# Side-chain replacements in a minibinder against a DUF2621 family protein

The binder covered a patch of helices and loops on its target, a bacterial DUF2621 family protein. Two stretches of the target chain formed this surface, each presenting a phenylalanine, a proline and a glutamate among other nonpolar and polar side chains.

Target sequence: MDWEVKTKEKFSLLISKIPVFHRHITEEAVVKKAQDLAKARNRAQVEEQDVVAAFFSEVPQAFYSMMIRLLEQAGYDYRKYGFPK

Starting binder, 92 residues: SDEEVESKNPEELAELIQLLVFSVDAPIDEVNRGAGPEVRREFRRLRRRIRRLYREFRRTGSREVAKQILRVARRIVRRVYEVKEEIAAAQQ

Computed backbone of the complex, before any changes:
């Protein structure tokens, strides 16, 4: 599934900063969920709101402080979409 | 990864392994609150395994033991995500 270009660039930056033992598992879960959310919105591309929602949905709460720091560093405006709830 | 273990000096390796071993308890506890007895037993076995490996690592400084710890920690994290998804699906 296609991704909006700027959203994909931010995602690649964020993923590169995840500790290696989390990285693949976190990426796999978030990509799957973000694509499902974009499809549920009848969108042709994964957009920033889908990625943010996927992170807060899929990542265990125990990892939220790390995840929020990484979202900020990658330039995701997660508060715009009402996260964290 | 095995590369991350090989690239570190002994002090860096000990810090990495300690962080890994003690970072898994909170996410396990989080998903265990909604999990059944089989999943709780699985995490108990995995937690015991990683702690045994950690004791061996502290004794020996073995890079091979450190690689085993990394593999068990990655398995634990994958199972945490899978269980979280199972709990969420059951609540649909």
């Amino acid at each position: 599934m296609d991704w909006e270009v700027k959203t994909k660039e931010k995602f690649s930056l964020l993923i590169s900063k995840i500790p290696v033992f989390h990285r693949h598992i976190t990426e796999e879960a978030v990509v799957k969920k973000a694509q499902d959310l974009a499809k549920a919105r009848n969108r042709a591309q994964v957009e920033e709101q889908d990625v943010v929602a996927a992170f807060f949905s899929e990542v265990p709460q125990a990892f939220y402080s790390m995840m929020i720091r990484l979202l900020e560093q990658a330039g995701y405006d997660y508060r715009k979409y009402g996260f964290p709830k | 990864s095995d590369e991350e273990v090989e690239s570190k000096n002994p002090e860096e390796l000990a810090e990495l392994i300690q962080l890994l071993v003690f970072s898994v308890d909170a996410p396990i506890d989080e998903v265990n609150r909604g999990a059944g007895p089989e999943v709780r037993r699985e995490f108990r076995r995995l937690r015991r395994r990683i702690r045994r490996l950690y004791r061996e690592f502290r004794r020996t400084g073995s890079r091979e033991v450190a690689k085993q710890i990394l593999r068990v920690a990655r398995r634990i994290v994958r199972r945490v995500y899978e269980v979280k998804e199972e709990i969420a699906a059951a609540q649909q």

All structures and effects on binding were computed by a predictive model, not measured.

At the start, the binder's second helix lay against target Phe21 and the segment from Pro60 to Phe63. Its fourth helix reached across both stretches, meeting target residues between Phe21 and Ala29 and from Ser57 to Pro60. Each mutant was made from the best design so far and compared with it.

## Glutamate 4 to methionine

Binder Glu4, in the first helix, only grazed target Val20. With methionine there, the binder was predicted to bind far less tightly, and the replacement was dropped. The mutant could not be placed reliably on the target, and so light an original contact did not explain so large a loss.

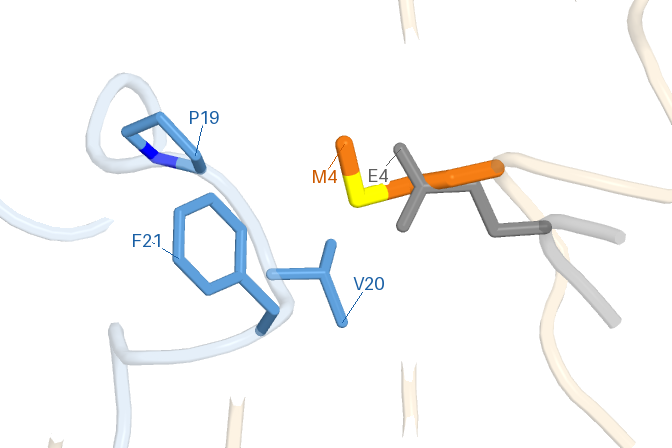
Glutamate 4 to methionine, with the old side chain in gray, the new one in orange, and target Pro19, Val20 and Phe21 in blue. The close-ups each come from a single predicted structure, whose polar contacts are dashed; the discussion ignores those that don't recur across predictions.

## Isoleucine 50 to leucine

Binder Ile50, in the third helix, had no lasting contact with the target. The leucine mutant's predicted affinity was about the same, so isoleucine stayed. Leucine also made no steady contact, and exchanging similar side chains away from the interface probably changed little.

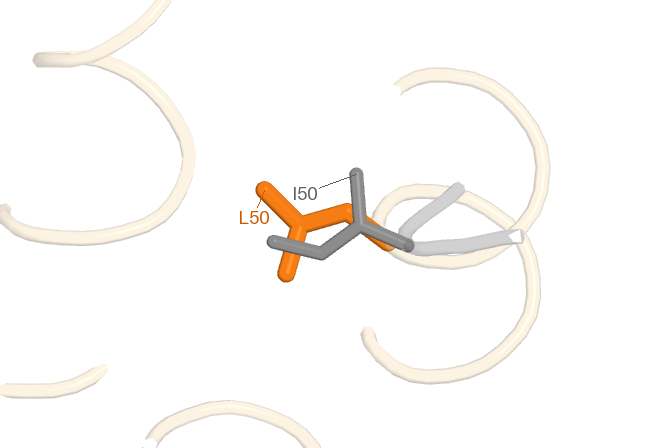
Isoleucine 50 to leucine, with no target residue near enough to draw.

## Leucine 20 to tryptophan

Binder Leu20, in the second helix, rested against target Phe21. Tryptophan was computed to be highly detrimental and was not kept. No dependable bound arrangement emerged, perhaps because its double ring needed more room than the space beside Phe21 allowed.

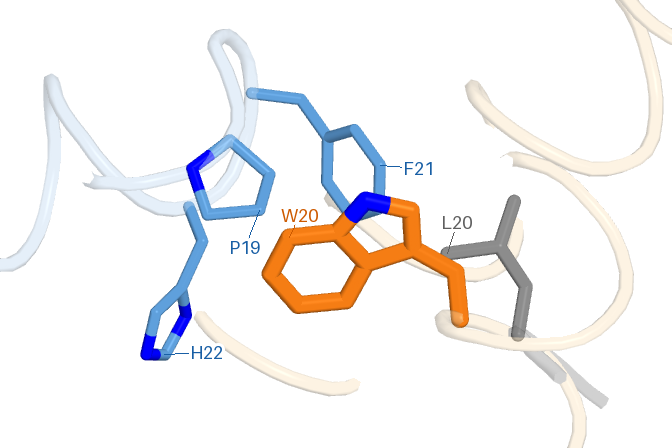
Leucine 20 to tryptophan, beside target Pro19, Phe21 and His22.

## Glutamate 4 to tryptophan

Binder Glu4, at the edge of target Val20, was next replaced with tryptophan. The predicted interface was far worse than that of the best design so far, and glutamate stayed. The mutant's placement was uncertain. Like methionine, tryptophan removed a charge and added nonpolar surface, either of which might have mattered.

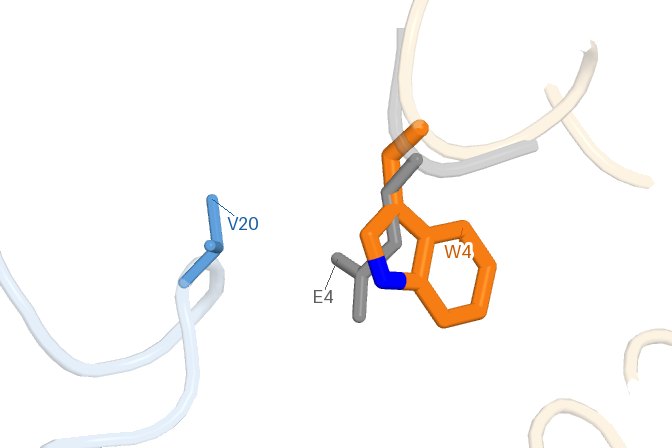
Glutamate 4 to tryptophan near target Val20, with the mutant laid onto the earlier design's pose.

## Glutamate 4 to phenylalanine

Phenylalanine put a smaller aromatic ring where binder Glu4 brushed target Val20. This binder was also expected to bind far less tightly and was set aside. It had no reliable docking position. Three hydrophobic replacements had now fared alike, suggesting a preference for a polar or charged residue here.

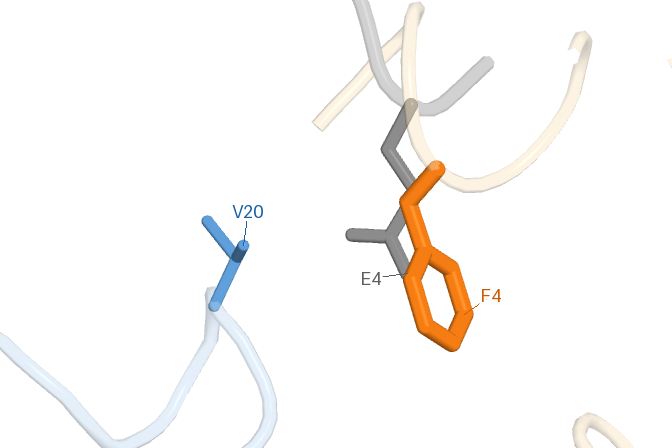
Glutamate 4 to phenylalanine, beside target Val20.

## Alanine 26 to isoleucine

Binder Ala26, in the second helix, lightly touched target Ala62. The isoleucine mutant's predicted affinity fell sharply, so alanine remained. The complex could not be modelled with confidence. A bulky, branched side chain may have kept this helix from approaching the target closely.

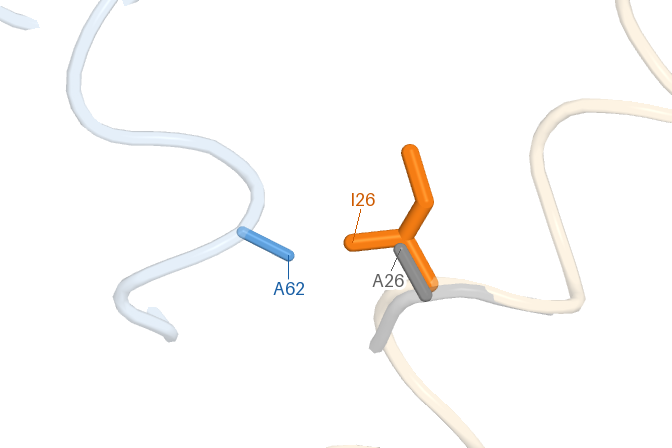
Alanine 26 to isoleucine near target Ala62, with the mutant superimposed on the earlier design's pose.

## Proline 27 to isoleucine

Binder Pro27, in the second helix, nestled against target Ala62 and Phe63. Isoleucine was predicted to be very harmful and was discarded. No trustworthy pose resulted. Proline's compact ring constrains the backbone, so the replacement may have altered both the packing and the helix's local shape.

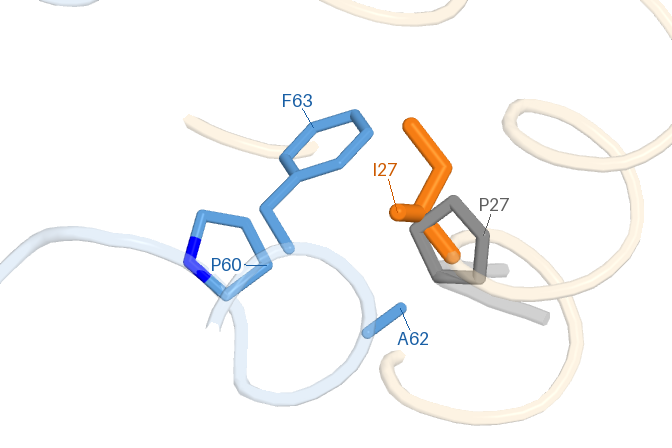
Proline 27 to isoleucine, beside target Pro60, Ala62 and Phe63.

## Valine 77 to leucine

Binder Val77, in the fourth helix, leaned on target Phe21. With leucine, the modelled interface was better than that of the best design so far, and the replacement was carried forward. Leu77 touched target Phe21, His22, Ile25 and Phe63. Its extra carbon probably helped it fill the space between the target's two stretches.

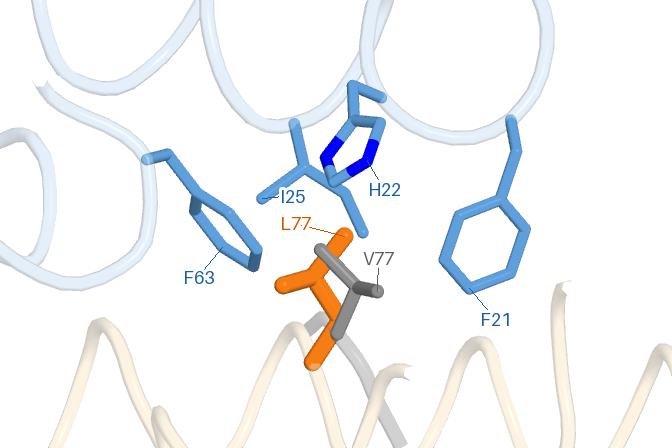
Valine 77 to leucine, among target Phe21, His22, Ile25 and Phe63.

## Glutamate 30 to histidine

Binder Glu30, in the second helix, lay against target Pro60 and Gln61 and hydrogen-bonded to the backbone of Gln61 and Ala62. With histidine, the binder was predicted to bind much more weakly, so glutamate was retained. The mutant found no convincing position. A carboxylate suits the exposed backbone NH groups at the start of a helix, and histidine probably could not reproduce those bonds.

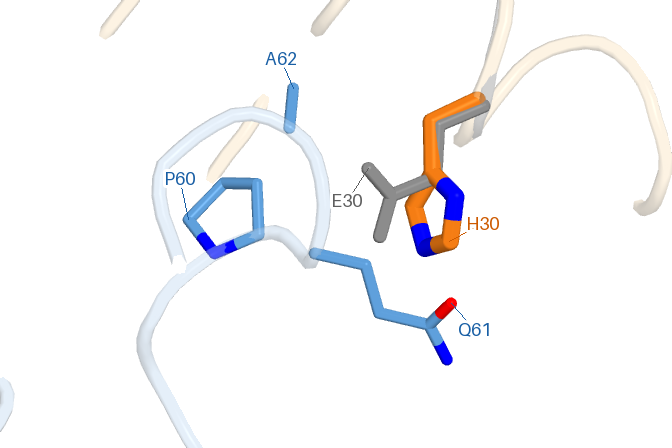
Glutamate 30 to histidine near target Pro60, Gln61 and Ala62, with the mutant overlaid on the earlier design's pose.

## Tyrosine 81 to phenylalanine

Binder Tyr81, in the fourth helix, contacted target Ile25, Thr26, Ala29, Glu58, Val59 and Pro60, and hydrogen-bonded to Thr26. The phenylalanine mutant's computed affinity dropped steeply, and tyrosine stayed. How the mutant would sit was unclear. Phenylalanine lacks only the hydroxyl, which suggested that this group's hydrogen bonding helped anchor the ring.

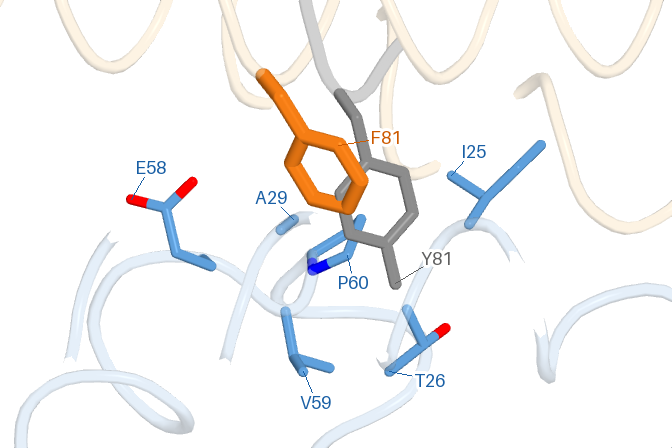
Tyrosine 81 to phenylalanine, among target Ile25, Thr26, Ala29, Glu58, Val59 and Pro60.

## Glutamate 85 to arginine

Binder Glu85, in the fourth helix, sat near another negative side chain, target Glu58. Arginine was predicted to be highly beneficial and joined Leu77 in the best design so far. Arg85 formed a salt bridge with Glu58, so one replacement probably both removed a repulsion and added an attraction.

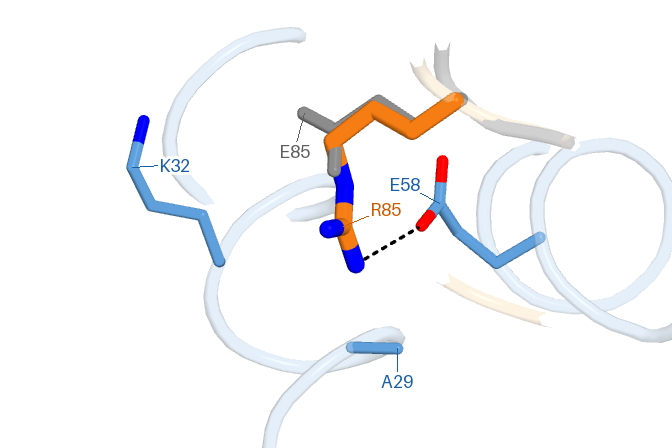
Glutamate 85 to arginine, beside target Ala29, Lys32 and Glu58.

## Arginine 85 to methionine

Binder Arg85, paired with target Glu58, was replaced with the long but uncharged methionine. The computed interface was far worse, and arginine was kept. Met85 made no lasting target contact. Binder Val80 also lost target Pro60, while binder Tyr81 lost target Glu58 and Val59. The salt bridge apparently helped hold this part of the helix against the target.

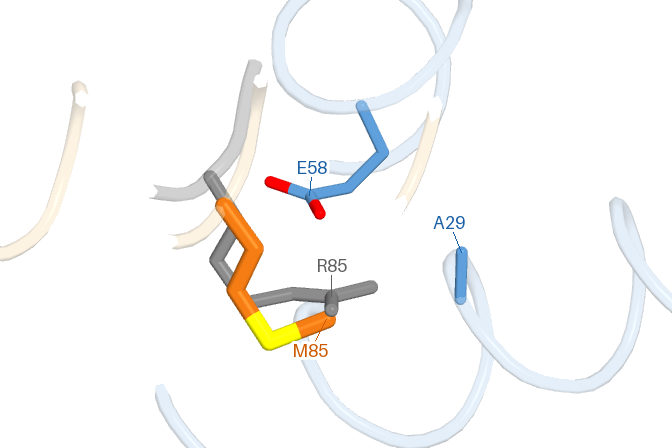
Arginine 85 to methionine, beside target Ala29 and Glu58.

## Leucine 77 to valine

Binder Leu77, touching target Phe21, His22, Ile25 and Phe63, was returned to valine, now with Arg85 present. This binder was expected to bind less tightly, so leucine remained. Valine kept the other partners but missed Phe63, and binder Tyr81 lost target Glu58. Both comparisons at this position suggested that reaching Phe63 was part of leucine's advantage.

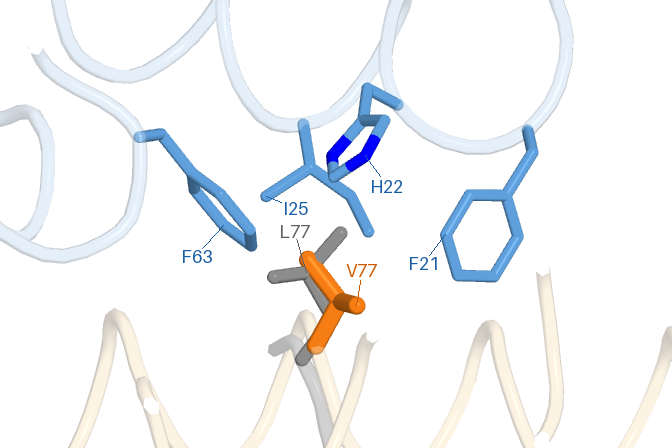
Leucine 77 to valine, among target Phe21, His22, Ile25 and Phe63.

## Proline 27 to tyrosine

Binder Pro27, against target Ala62 and Phe63, was replaced with tyrosine. Predicted affinity decreased greatly, and proline stayed. Tyr27 met target Pro60 and Phe63, and the binder shifted. Binder Phe22 and Ala26 gained contact with target Phe63, and binder Ser23 hydrogen-bonded to target His22. However, binder Glu30 lost its packing against target Gln61 and both backbone hydrogen bonds. The new contacts apparently could not compensate, consistent with a need for proline's compact shape.

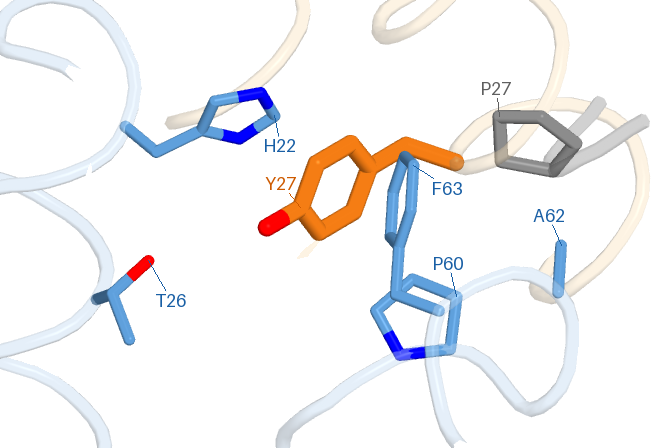
Proline 27 to tyrosine, with target His22, Thr26, Pro60, Ala62 and Phe63.

## Leucine 20 to alanine

Binder Leu20, resting on target Phe21, was shortened to alanine. The replacement was computed to be beneficial and was carried forward. Ala20 still touched Phe21. Binder Leu16 now reached that ring too, binder Leu19 met target Pro19, and binder Glu4 hydrogen-bonded to the backbone of target Val20. In exchange, binder Leu77 lost target Ile25, and binder Tyr81 lost target Glu58 and Val59. Together with the tryptophan result, this suggested that a small side chain let the target loop settle closer.

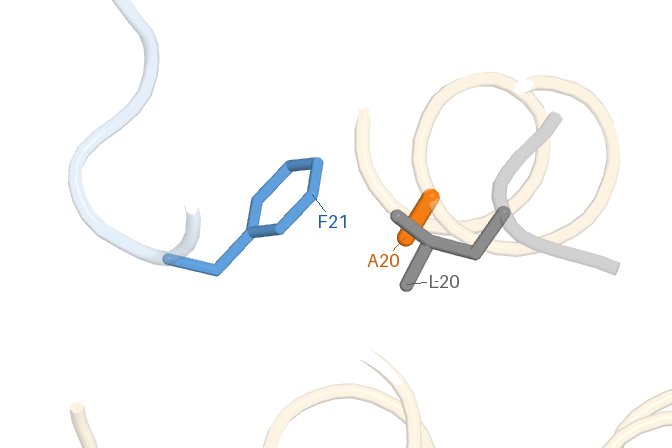
Leucine 20 to alanine, beside target Phe21.

## Glutamine 91 to asparagine

Binder Gln91, at the end of the fourth helix, had no persistent target contact. With asparagine, the predicted interface was about equal to that of the best design so far, and glutamine was left in place. The shorter amide found no steady partner either, which probably explained the indifference.

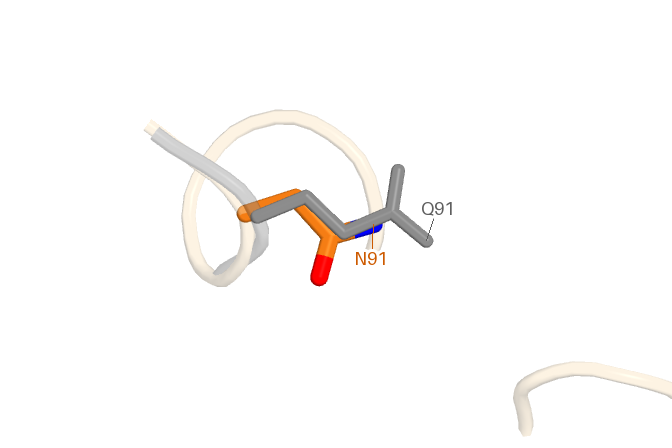
Glutamine 91 to asparagine, with no target residue close enough to show.

## The final design

The best design overall combined valine 77 to leucine, glutamate 85 to arginine and leucine 20 to alanine. Its interface was modelled with confidence, and its predicted binding was far better than that of the starting design.

Final sequence: SDEEVESKNPEELAELIQLAVFSVDAPIDEVNRGAGPEVRREFRRLRRRIRRLYREFRRTGSREVAKQILRVARRILRRVYEVKREIAAAQQ

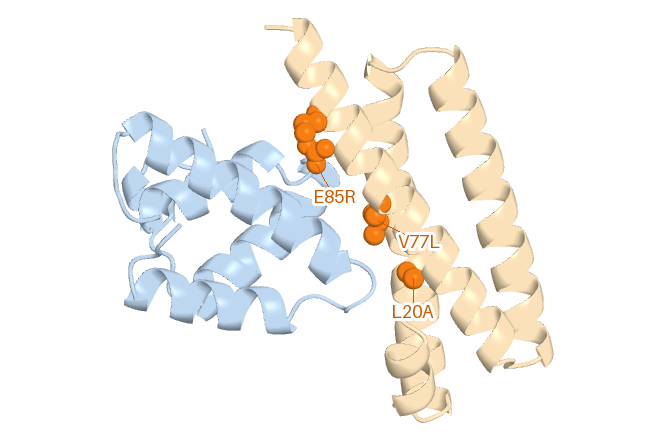
The whole final complex, with the target in pale blue, the binder in pale orange and side chains that differ from the start as orange spheres.

## What this target wants from a binder

The predictions favored a nonpolar cradle for target Phe21, formed by binder Leu16, Leu19, Ala20, Leu70, Ala73, Leu77 and the side chain of Arg74. Size mattered in both directions: position 20 did best with small alanine, whereas position 77 did best with leucine, long enough to reach target Phe63.

They also favored specific polar partners. Binder Glu30 bonded to the backbone of target Gln61 and Ala62, binder Tyr81 to target His22 and Thr26, and binder Glu4 to the backbone of target Val20. Positively charged binder Arg85 paired with target Glu58. Binder Arg78, Val80 and Lys84 also lined the interface, although none was varied.

The predictions disfavored bulk at binder positions 20 and 26, replacing Pro27 or Glu30, hydrophobic residues at position 4, removing the Tyr81 hydroxyl, and an acidic or nonpolar residue at position 85. Conservative replacements away from the interface made little predicted difference.